Student: The target is a flavoprotein from Tsukamurella, possibly one domain of it: MSRPTLYLIGCASPPVLQMHEWVDRAQEAGWAACVILSEAAATWLTSDQLRHLEESTGHPVRSGPRSPFEPDPLPPAHAAVGVPVTFATLNKIATGVTDTIPVGKVCELAGSGLPVALVPRFHEANMTHPQLPLSMTALSTMGIRVAPTGDADDETFDREFDKALAWLRESL

The starting binder is a nanobody: EVQLQASGGGLVQAGGSLRLSCAASRSLSTFLTAGWYRQAPGKQRELVASINKYGSTHYPDSVKGRFAISRDNAENTVYLQMNSLKPEDTAVYYCNTLDRDLQLFWGQGTQVTVSS

Predicted complex (target, then binder):
């Protein structure tokens, strides 16, 4: 029996620079990991870092729109985790503005009834933005788990990622 | 767990005023934001007013200058003063709070009806 496939979806916030660590933890937890990056996040990693992710997962890193003549290079997911997601990505998911690959994949998987968790990291000033309560309500209605990490420190972010992985496994 | 009790709705003539209250079962100092939202039949729930822990407030253009959100930390209550009410303000009004752990709590709705 093969391991279930987990999409790790990374957006342009500092924890994406540790994507290799998130992949390692997911694979140690029994997932077959695939990495998807926003276009902005992909520009933050070096060619060597991207190559390492591809070697570690055994799959290409997706970061840009796919030609309609290319097949999807990734196997179908059983679950997804956004690690990290930005304030913009969180709000786009909540409002259905699927104009980027990260948003599109999350909305598609959640709409298919598959487990999705988000581990956000955004500026403290966004924690009090009036859109956030509306977005949290919509995400809850979609069945998406959102970790309490918005402006949290790195230690809290790390623990909440592990909790999100556990939740995703229990939700299969 | 946090309970929010919204009250103060009713029927009022256009141009009139109402004050909504949202009593929280926990100290307001534990929340990052509190807000009032409304939903008219067949429409999406929308922001009416928010206040953050720093006292900064936000309003959409449709109510700016007519509505005022405030809070009373001693009473653990968030208020919405609604002045110059119009028939288009008719809706169910909901209060909410969001804490630092992104835990969102909604009160039950209170109906506001503005007759022409």
């Amino acid at each position: 029996m093969s391991r279930p496939t987990l999409y790790l979806i990374g957006c342009a916030s500092p924890p994406v620079l540790q994507m290799h660590e998130w992949v390692d933890r997911a694979q140690e937890a029994g997932w077959a990991a695939c990495v998807i990056l926003s276009e902005a996040a992909a520009t933050w990693l070096t060619s060597d870092q991207l190559r390492h992710l591809e070697e570690s997962t055994g799959h290409p890193v997706r970061s840009g729109p796919r030609s309609p003549f290319e097949p999807d290079p990734l196997p179908p997911a059983h679950a997804a985790v956004g690690v990290p997601v930005t304030f913009a990505t969180l709000n786009k998911i909540a409002t259905g503005v699927t104009d980027t690959i990260p948003v599109g994949k999350v909305c598609e998987l959640a709409g298919s009834g598959l487990p999705v968790a988000l581990v956000p990291r955004f500026h403290e000033a966004n924690m009090t933005h009036p859109q956030l309560p509306l977005s949290m309500t919509a995400l809850s209605t979609m069945g998406i788990r959102v970790a309490p990490t918005g402006d949290a420190d790195d230690e809290t972010f790390d623990r909440e990622f592990d909790k999100a992985l556990a939740w995703l496994r229990e939700s299969l | 767990e946090v309970q929010l009790q919204a009250s103060g709705g009713g029927l009022v003539q256009a141009g009139g005023s109402l004050r909504l209250s949202c009593a929280a079962s926990r100290s307001l100092s534990t929340f990052l934001t509190a807000g009032w939202y409304r939903q008219a039949p067949g429409k999406q729930r929308e922001l009416v007013a928010s206040i953050n822990k720093y006292g900064s407030t936000h309003y959409p253009d449709s109510v700016k200058g007519r509505f005022a959100i405030s809070r009373d930390n001693a009473e653990n209550t968030v208020y919405l003063q609604m002045n110059s009410l119009k028939p288009e303000d008719t809706a169910v009004y909901y209060c909410n709070t969001l804490d630092r752990d992104l835990q969102l709590f909604w009160g039950q709705g209170t109906q506001v009806t503005v007759s022409s």

Tutor: Every structure and every effect on binding here is a computed prediction, not a measurement.

Student: Numbering each chain sequentially, binder Y54 in CDR2 grazes target E124. Does the swap Y54H weaken binding?

Tutor: Yes, it is predicted to, so the starting design stays as our reference. H54 has no lasting contact with the target. Perhaps the smaller ring cannot reach as far.

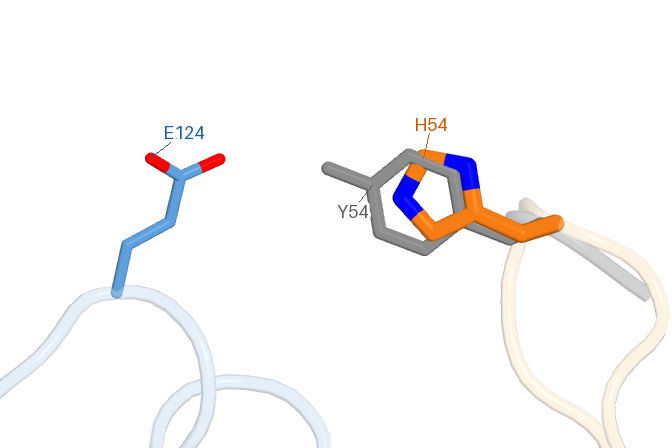
Y54H beside target E124, with the old side chain gray, the new one orange and target residues blue. Here and below, any dashes link polar atoms that lie close in one sampled model; the text goes by what most predictions agree on, which may be fewer bonds.

Student: Binder L32 in CDR1 rests against target M127. If L32K were the only difference, would binding stay the same?

Tutor: No, predicted binding drops sharply, and the candidate cannot be placed reliably on the target. A charged lysine is probably a poor partner for the greasy methionine.

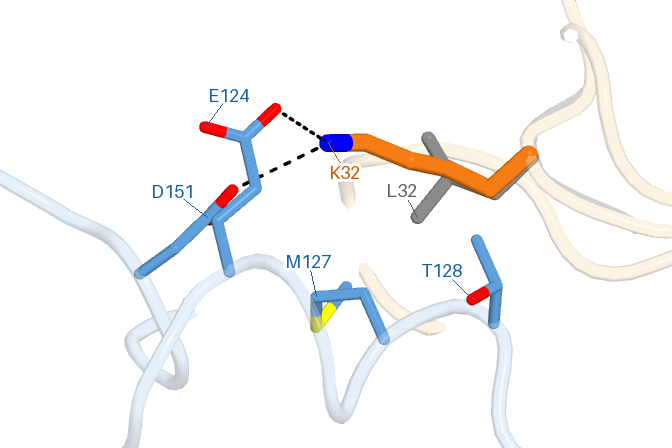
L32K with target E124, M127, T128 and D151.

Student: In CDR3, N96 brushes target P133, while L104 lies against P133, M136 and T137. Does N96V+L104F hold the target more firmly?

Tutor: No, far less firmly in the prediction, with no dependable binding arrangement. Phenylalanine may be too bulky against that target helix, but either swap could be responsible.

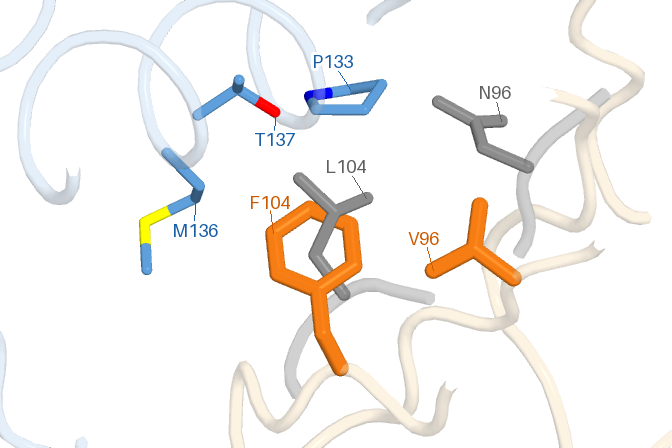
N96V+L104F with target P133, M136 and T137.

Student: Binder T33 contacts target T128, and L98 contacts target L132 and P133. I need something at least as good as the reference. Does T33Q+L98M clear that bar?

Tutor: Yes, it is predicted to surpass it and becomes the reference. Q33 keeps T128, reaches P133 and hydrogen-bonds to the target backbone at M127 and H129. M98 keeps the leucine's partners. Elsewhere, binder Y37 gains target P133, S50 gains P130 and K53 forms a salt bridge with E124, while L104 loses T137. Glutamine's longer polar arm plausibly helps, though the swaps share the credit.

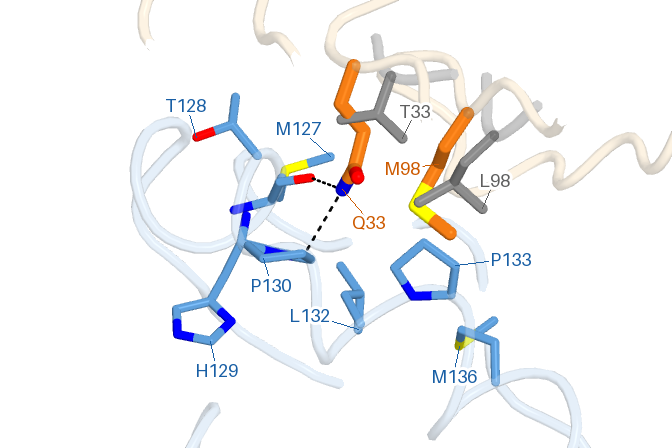
T33Q+L98M with target M127, T128, H129, P130, L132, P133 and M136.

Student: Binder N52 sits against target T128, and K53 has that salt bridge to E124. True or false: N52K+K53P would favor binding.

Tutor: False; it is expected to disfavor binding. K52 keeps T128 and adds a hydrogen bond to it, but P53 has no stable contact. Binder H58 also loses target P130, and R100 loses a salt bridge to E124. Lost charge pairing or a proline-stiffened loop might outweigh the new bond.

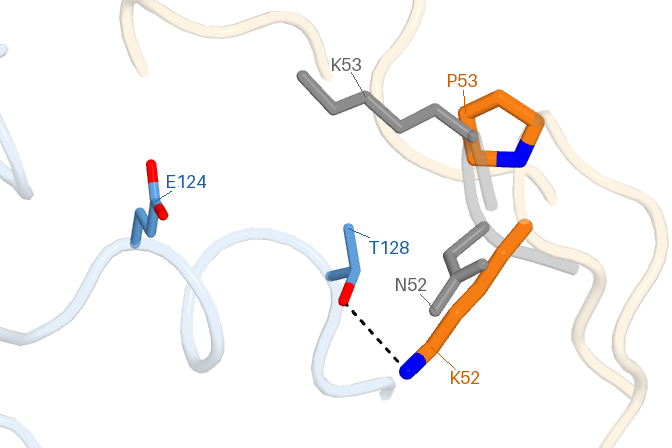
N52K+K53P with target E124 and T128.

Student: Binder L102 in CDR3 leans on target M127. Does L102M make a weaker binder?

Tutor: Not weaker; predicted to be stronger, in fact, and it is the new reference. M102 touches target M127, L132, M136 and P148. Its flexible, unbranched chain seems to fit this hydrophobic patch well. The gain comes even though binder K53 and R100 lose their salt bridges to E124 and H58 loses P130, so those contacts look dispensable.

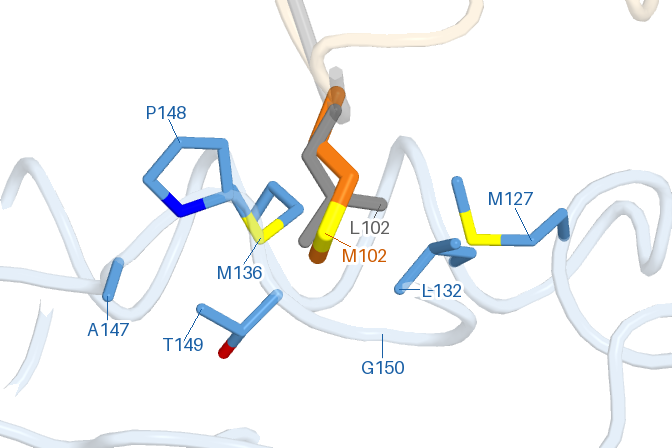
L102M with target M127, L132, M136, A147, P148, T149 and G150.

Student: Binder M98 lies against target L132. With M98G alone, would binding be unchanged?

Tutor: No, it is predicted to decrease. Glycine makes no consistent contact, and binder Q33 loses both its backbone hydrogen bonds and its contact with P133. Binder M102 gains target F122 and R100 pairs with E124, without making up the loss. M98 may both cover the target and brace Q33.

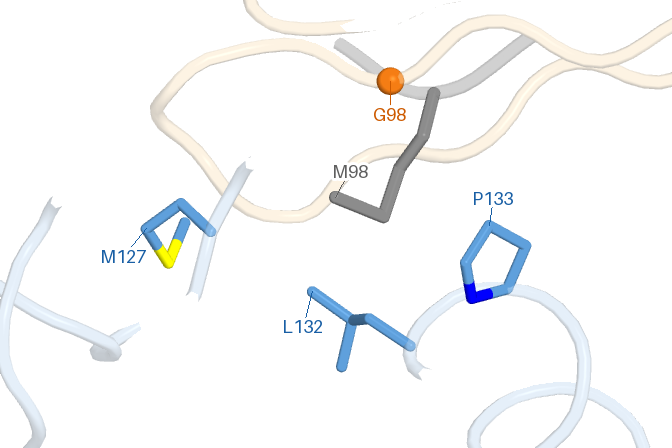
M98G with target M127, L132 and P133.

Student: Binder L104 meets target P133, M136 and T137. Does L104K leave the target more firmly bound?

Tutor: No, much less firmly, by prediction. K104 still reaches M136 and T137 but loses P133. Small gains elsewhere, binder M98 on target M136 and M102 on P120, do not rescue it. Putting a charge against this largely nonpolar helix face is probably costly.

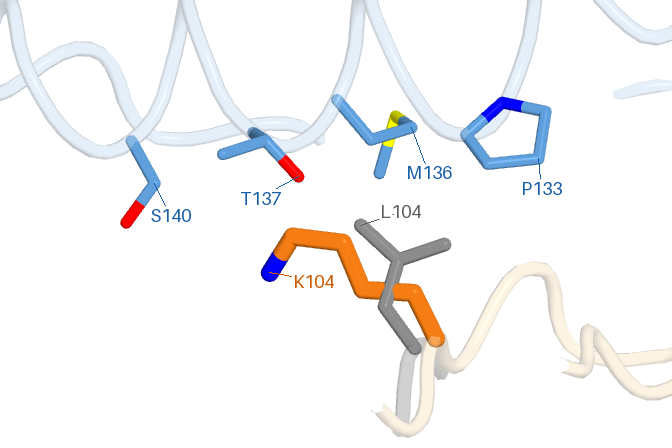
L104K with target P133, M136, T137 and S140.

Student: Binder M102 touches target M127, L132, M136 and P148, and L104 has the same helix contacts. Is M102I+L104Y at least as good as the reference?

Tutor: No, its predicted binding falls far short. I102 keeps methionine's partners, while Y104 holds M136 and T137 but loses P133. That echoes the lysine and suggests a large side chain fits badly at 104, though isoleucine may contribute too.

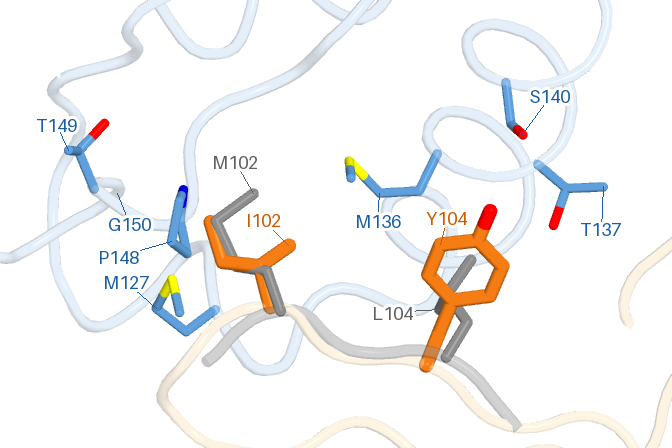
M102I+L104Y with target M127, M136, T137, S140, P148, T149 and G150.

Student: Binder R100 forms a salt bridge with target D151, and D101 grazes target P148. True or false: R100K+D101E would favor binding.

Tutor: False; predicted binding is about the same, so the reference stays. K100 only skims M127 and D151, and E101 still grazes P148. Both charges are preserved, and the salt bridge apparently adds little.

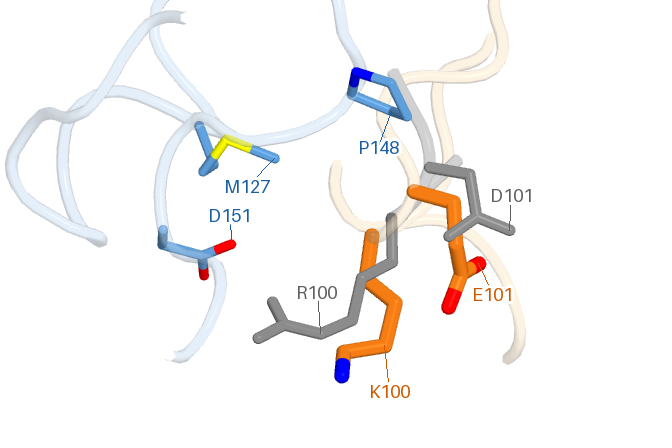
R100K+D101E with target M127, P148 and D151.

Student: Back to binder L104, against target P133, M136 and T137. Does L104V weaken binding?

Tutor: No, the prediction is stronger binding, and this candidate becomes the reference. V104 keeps P133 and M136 and gives up T137. Binder W106 gains target L134, while S50 loses P130 and N96 loses P133. A compact hydrophobic side chain may let the neighboring tryptophan settle against the helix.

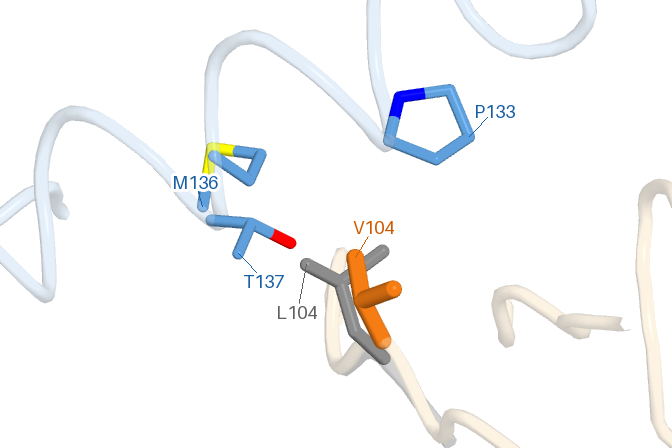
L104V with target P133, M136 and T137.

Student: Binder Q33 hydrogen-bonds to the backbone of target M127 and H129 and touches T128 and P133. Would binding stay the same with Q33M?

Tutor: No, computed binding decreases. M33 lies along T128, H129, P130 and P133, but the hydrogen bonds are gone. Methionine has similar reach and no amide, which suggests that this target loop wants a polar partner for its backbone.

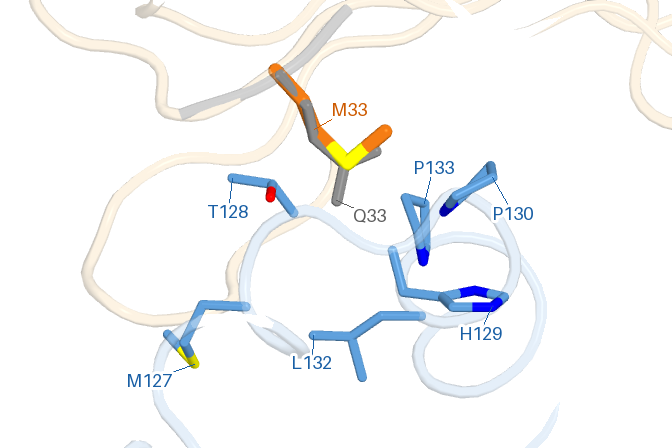
Q33M with target M127, T128, H129, P130, L132 and P133.

Student: Binder V104 sits on target P133 and M136. Does V104D give a firmer hold?

Tutor: No, a far looser one is predicted. D104 hardly reaches M136, and the binder shifts. Its Y37 loses target L134 and the hydrogen bond to the P130 backbone, and its L47 moves from P130 to L134. New hydrogen bonds from binder Q33 and N52 to the T128 backbone do not compensate. Small size is evidently not enough, since either charge fares badly here.

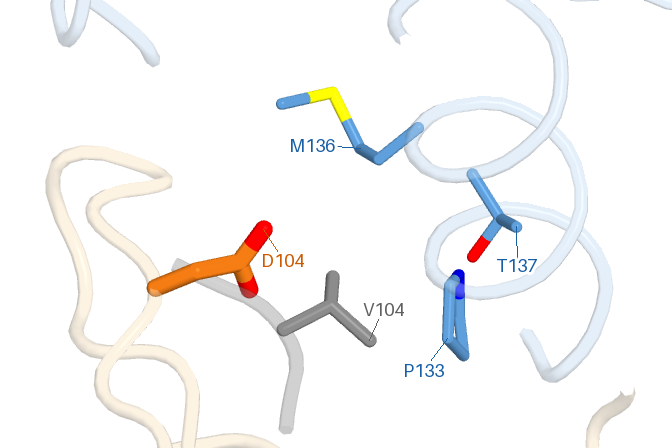
V104D with target P133, M136 and T137.

Student: Binder R100 now only brushes target M127 and D151. Does R100K alone at least equal the reference?

Tutor: Yes, it roughly matches it in the prediction, and is not carried forward. K100 retains just a faint contact with M127. With so little contact, the choice between these positive side chains seems unimportant.

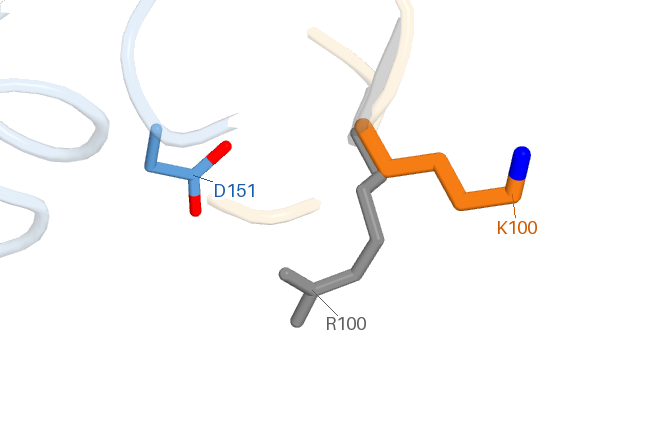
R100K with target D151.

Student: Binder N52 rests on target T128, and R100 has those light contacts with M127 and D151. True or false: N52H+R100Y would favor binding.

Tutor: False; modelled binding is weaker. H52 still rests on T128, and Y100 skims M127. The contacts change too little to explain the loss, and neither swap can be singled out.

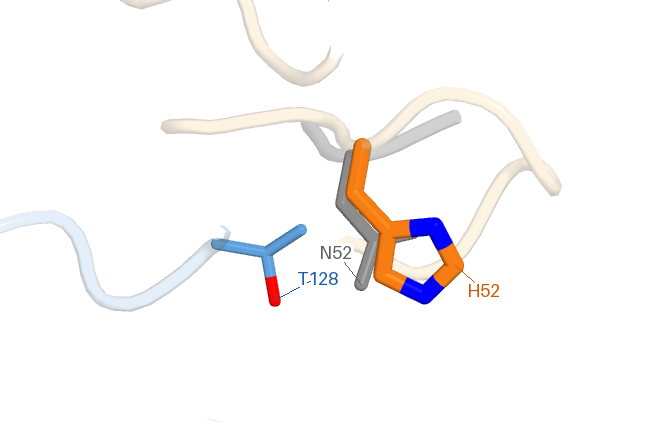
N52H with target T128.

Student: Binder D101 lightly touches target P148. Does D101N make a weaker binder?

Tutor: Not weaker, just about equivalent in the prediction, so D101 stays. N101 touches P148 just as lightly, suggesting that the negative charge does little at this edge of the interface.

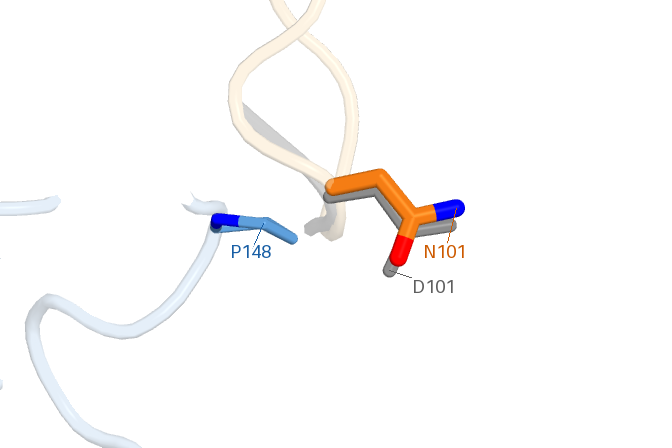
D101N with target P148.

Student: Binder L32 still lies against target M127. Would binding remain the same with L32I?

Tutor: Yes, it is expected to stay about the same, and the reference keeps leucine. I32 holds the M127 contact. Set beside the lysine result, this suggests that hydrophobic character matters more here than exact branching.

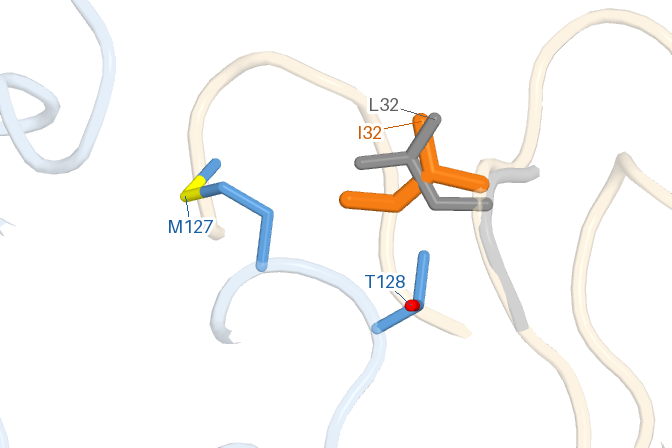
L32I with target M127 and T128.

Student: Binder M98 contacts target L132 and P133. Is the target bound more firmly with M98D?

Tutor: No, predicted binding is far weaker. D98 makes only glancing contact with M127, L132 and P133. As with glycine, binder Q33 loses its backbone hydrogen bonds and P133, although binder S50, N96 and W106 pick up contacts with the target's prolines. Aspartate probably adds the cost of a buried charge to the loss of hydrophobic bulk.

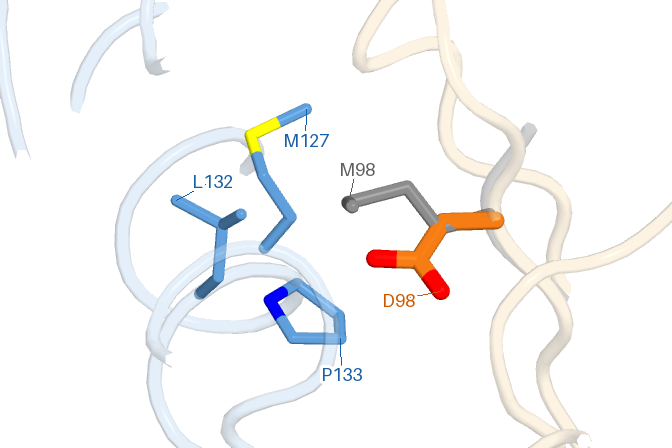
M98D with target M127, L132 and P133.

Student: Which design is best overall, and what does this target want from a binder?

Tutor: The best carries T33Q+L98M+L102M+L104V, with a confidently modelled interface and far better predicted binding than the start: EVQLQASGGGLVQAGGSLRLSCAASRSLSTFLQAGWYRQAPGKQRELVASINKYGSTHYPDSVKGRFAISRDNAENTVYLQMNSLKPEDTAVYYCNTMDRDMQVFWGQGTQVTVSS

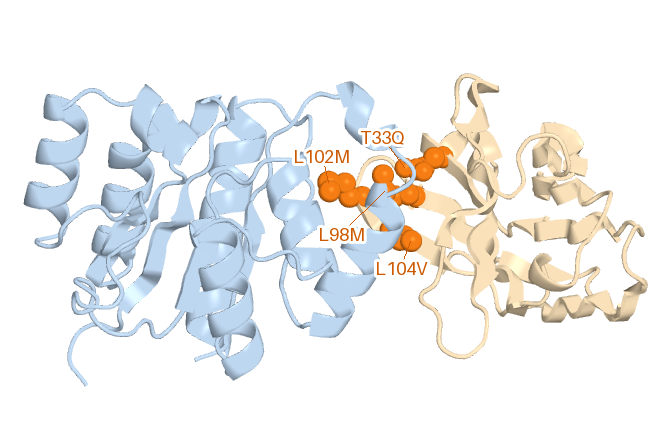
The whole final complex, with the target pale blue, the binder pale orange and side chains that differ from the start as orange spheres.

Tutor: The predictions favor hydrophobic cover over target M127, L132, P133, M136 and P148. On the binder, that means leucine or isoleucine at 32, methionine at 98 and 102, and a compact nonpolar residue at 104, where valine does best. They also favor glutamine at 33, whose amide can hydrogen-bond to the target backbone at M127 and H129.

The binder's framework contributes as well, though it is never varied here. Y37 hydrogen-bonds to the backbone of target P130 and touches L134, L47 rests on P130, and W106 touches L134 and hydrogen-bonds to T137. Binder positions 100 and 101 tolerate conservative swaps, and salt bridges to target E124 and D151 appear optional.

The predictions argue against lysine at 32, glycine or aspartate at 98, either charge at 104, methionine at 33 and histidine at 54. Aromatic rings at 104 and replacements for N52 also look unpromising, though they appear only alongside other swaps.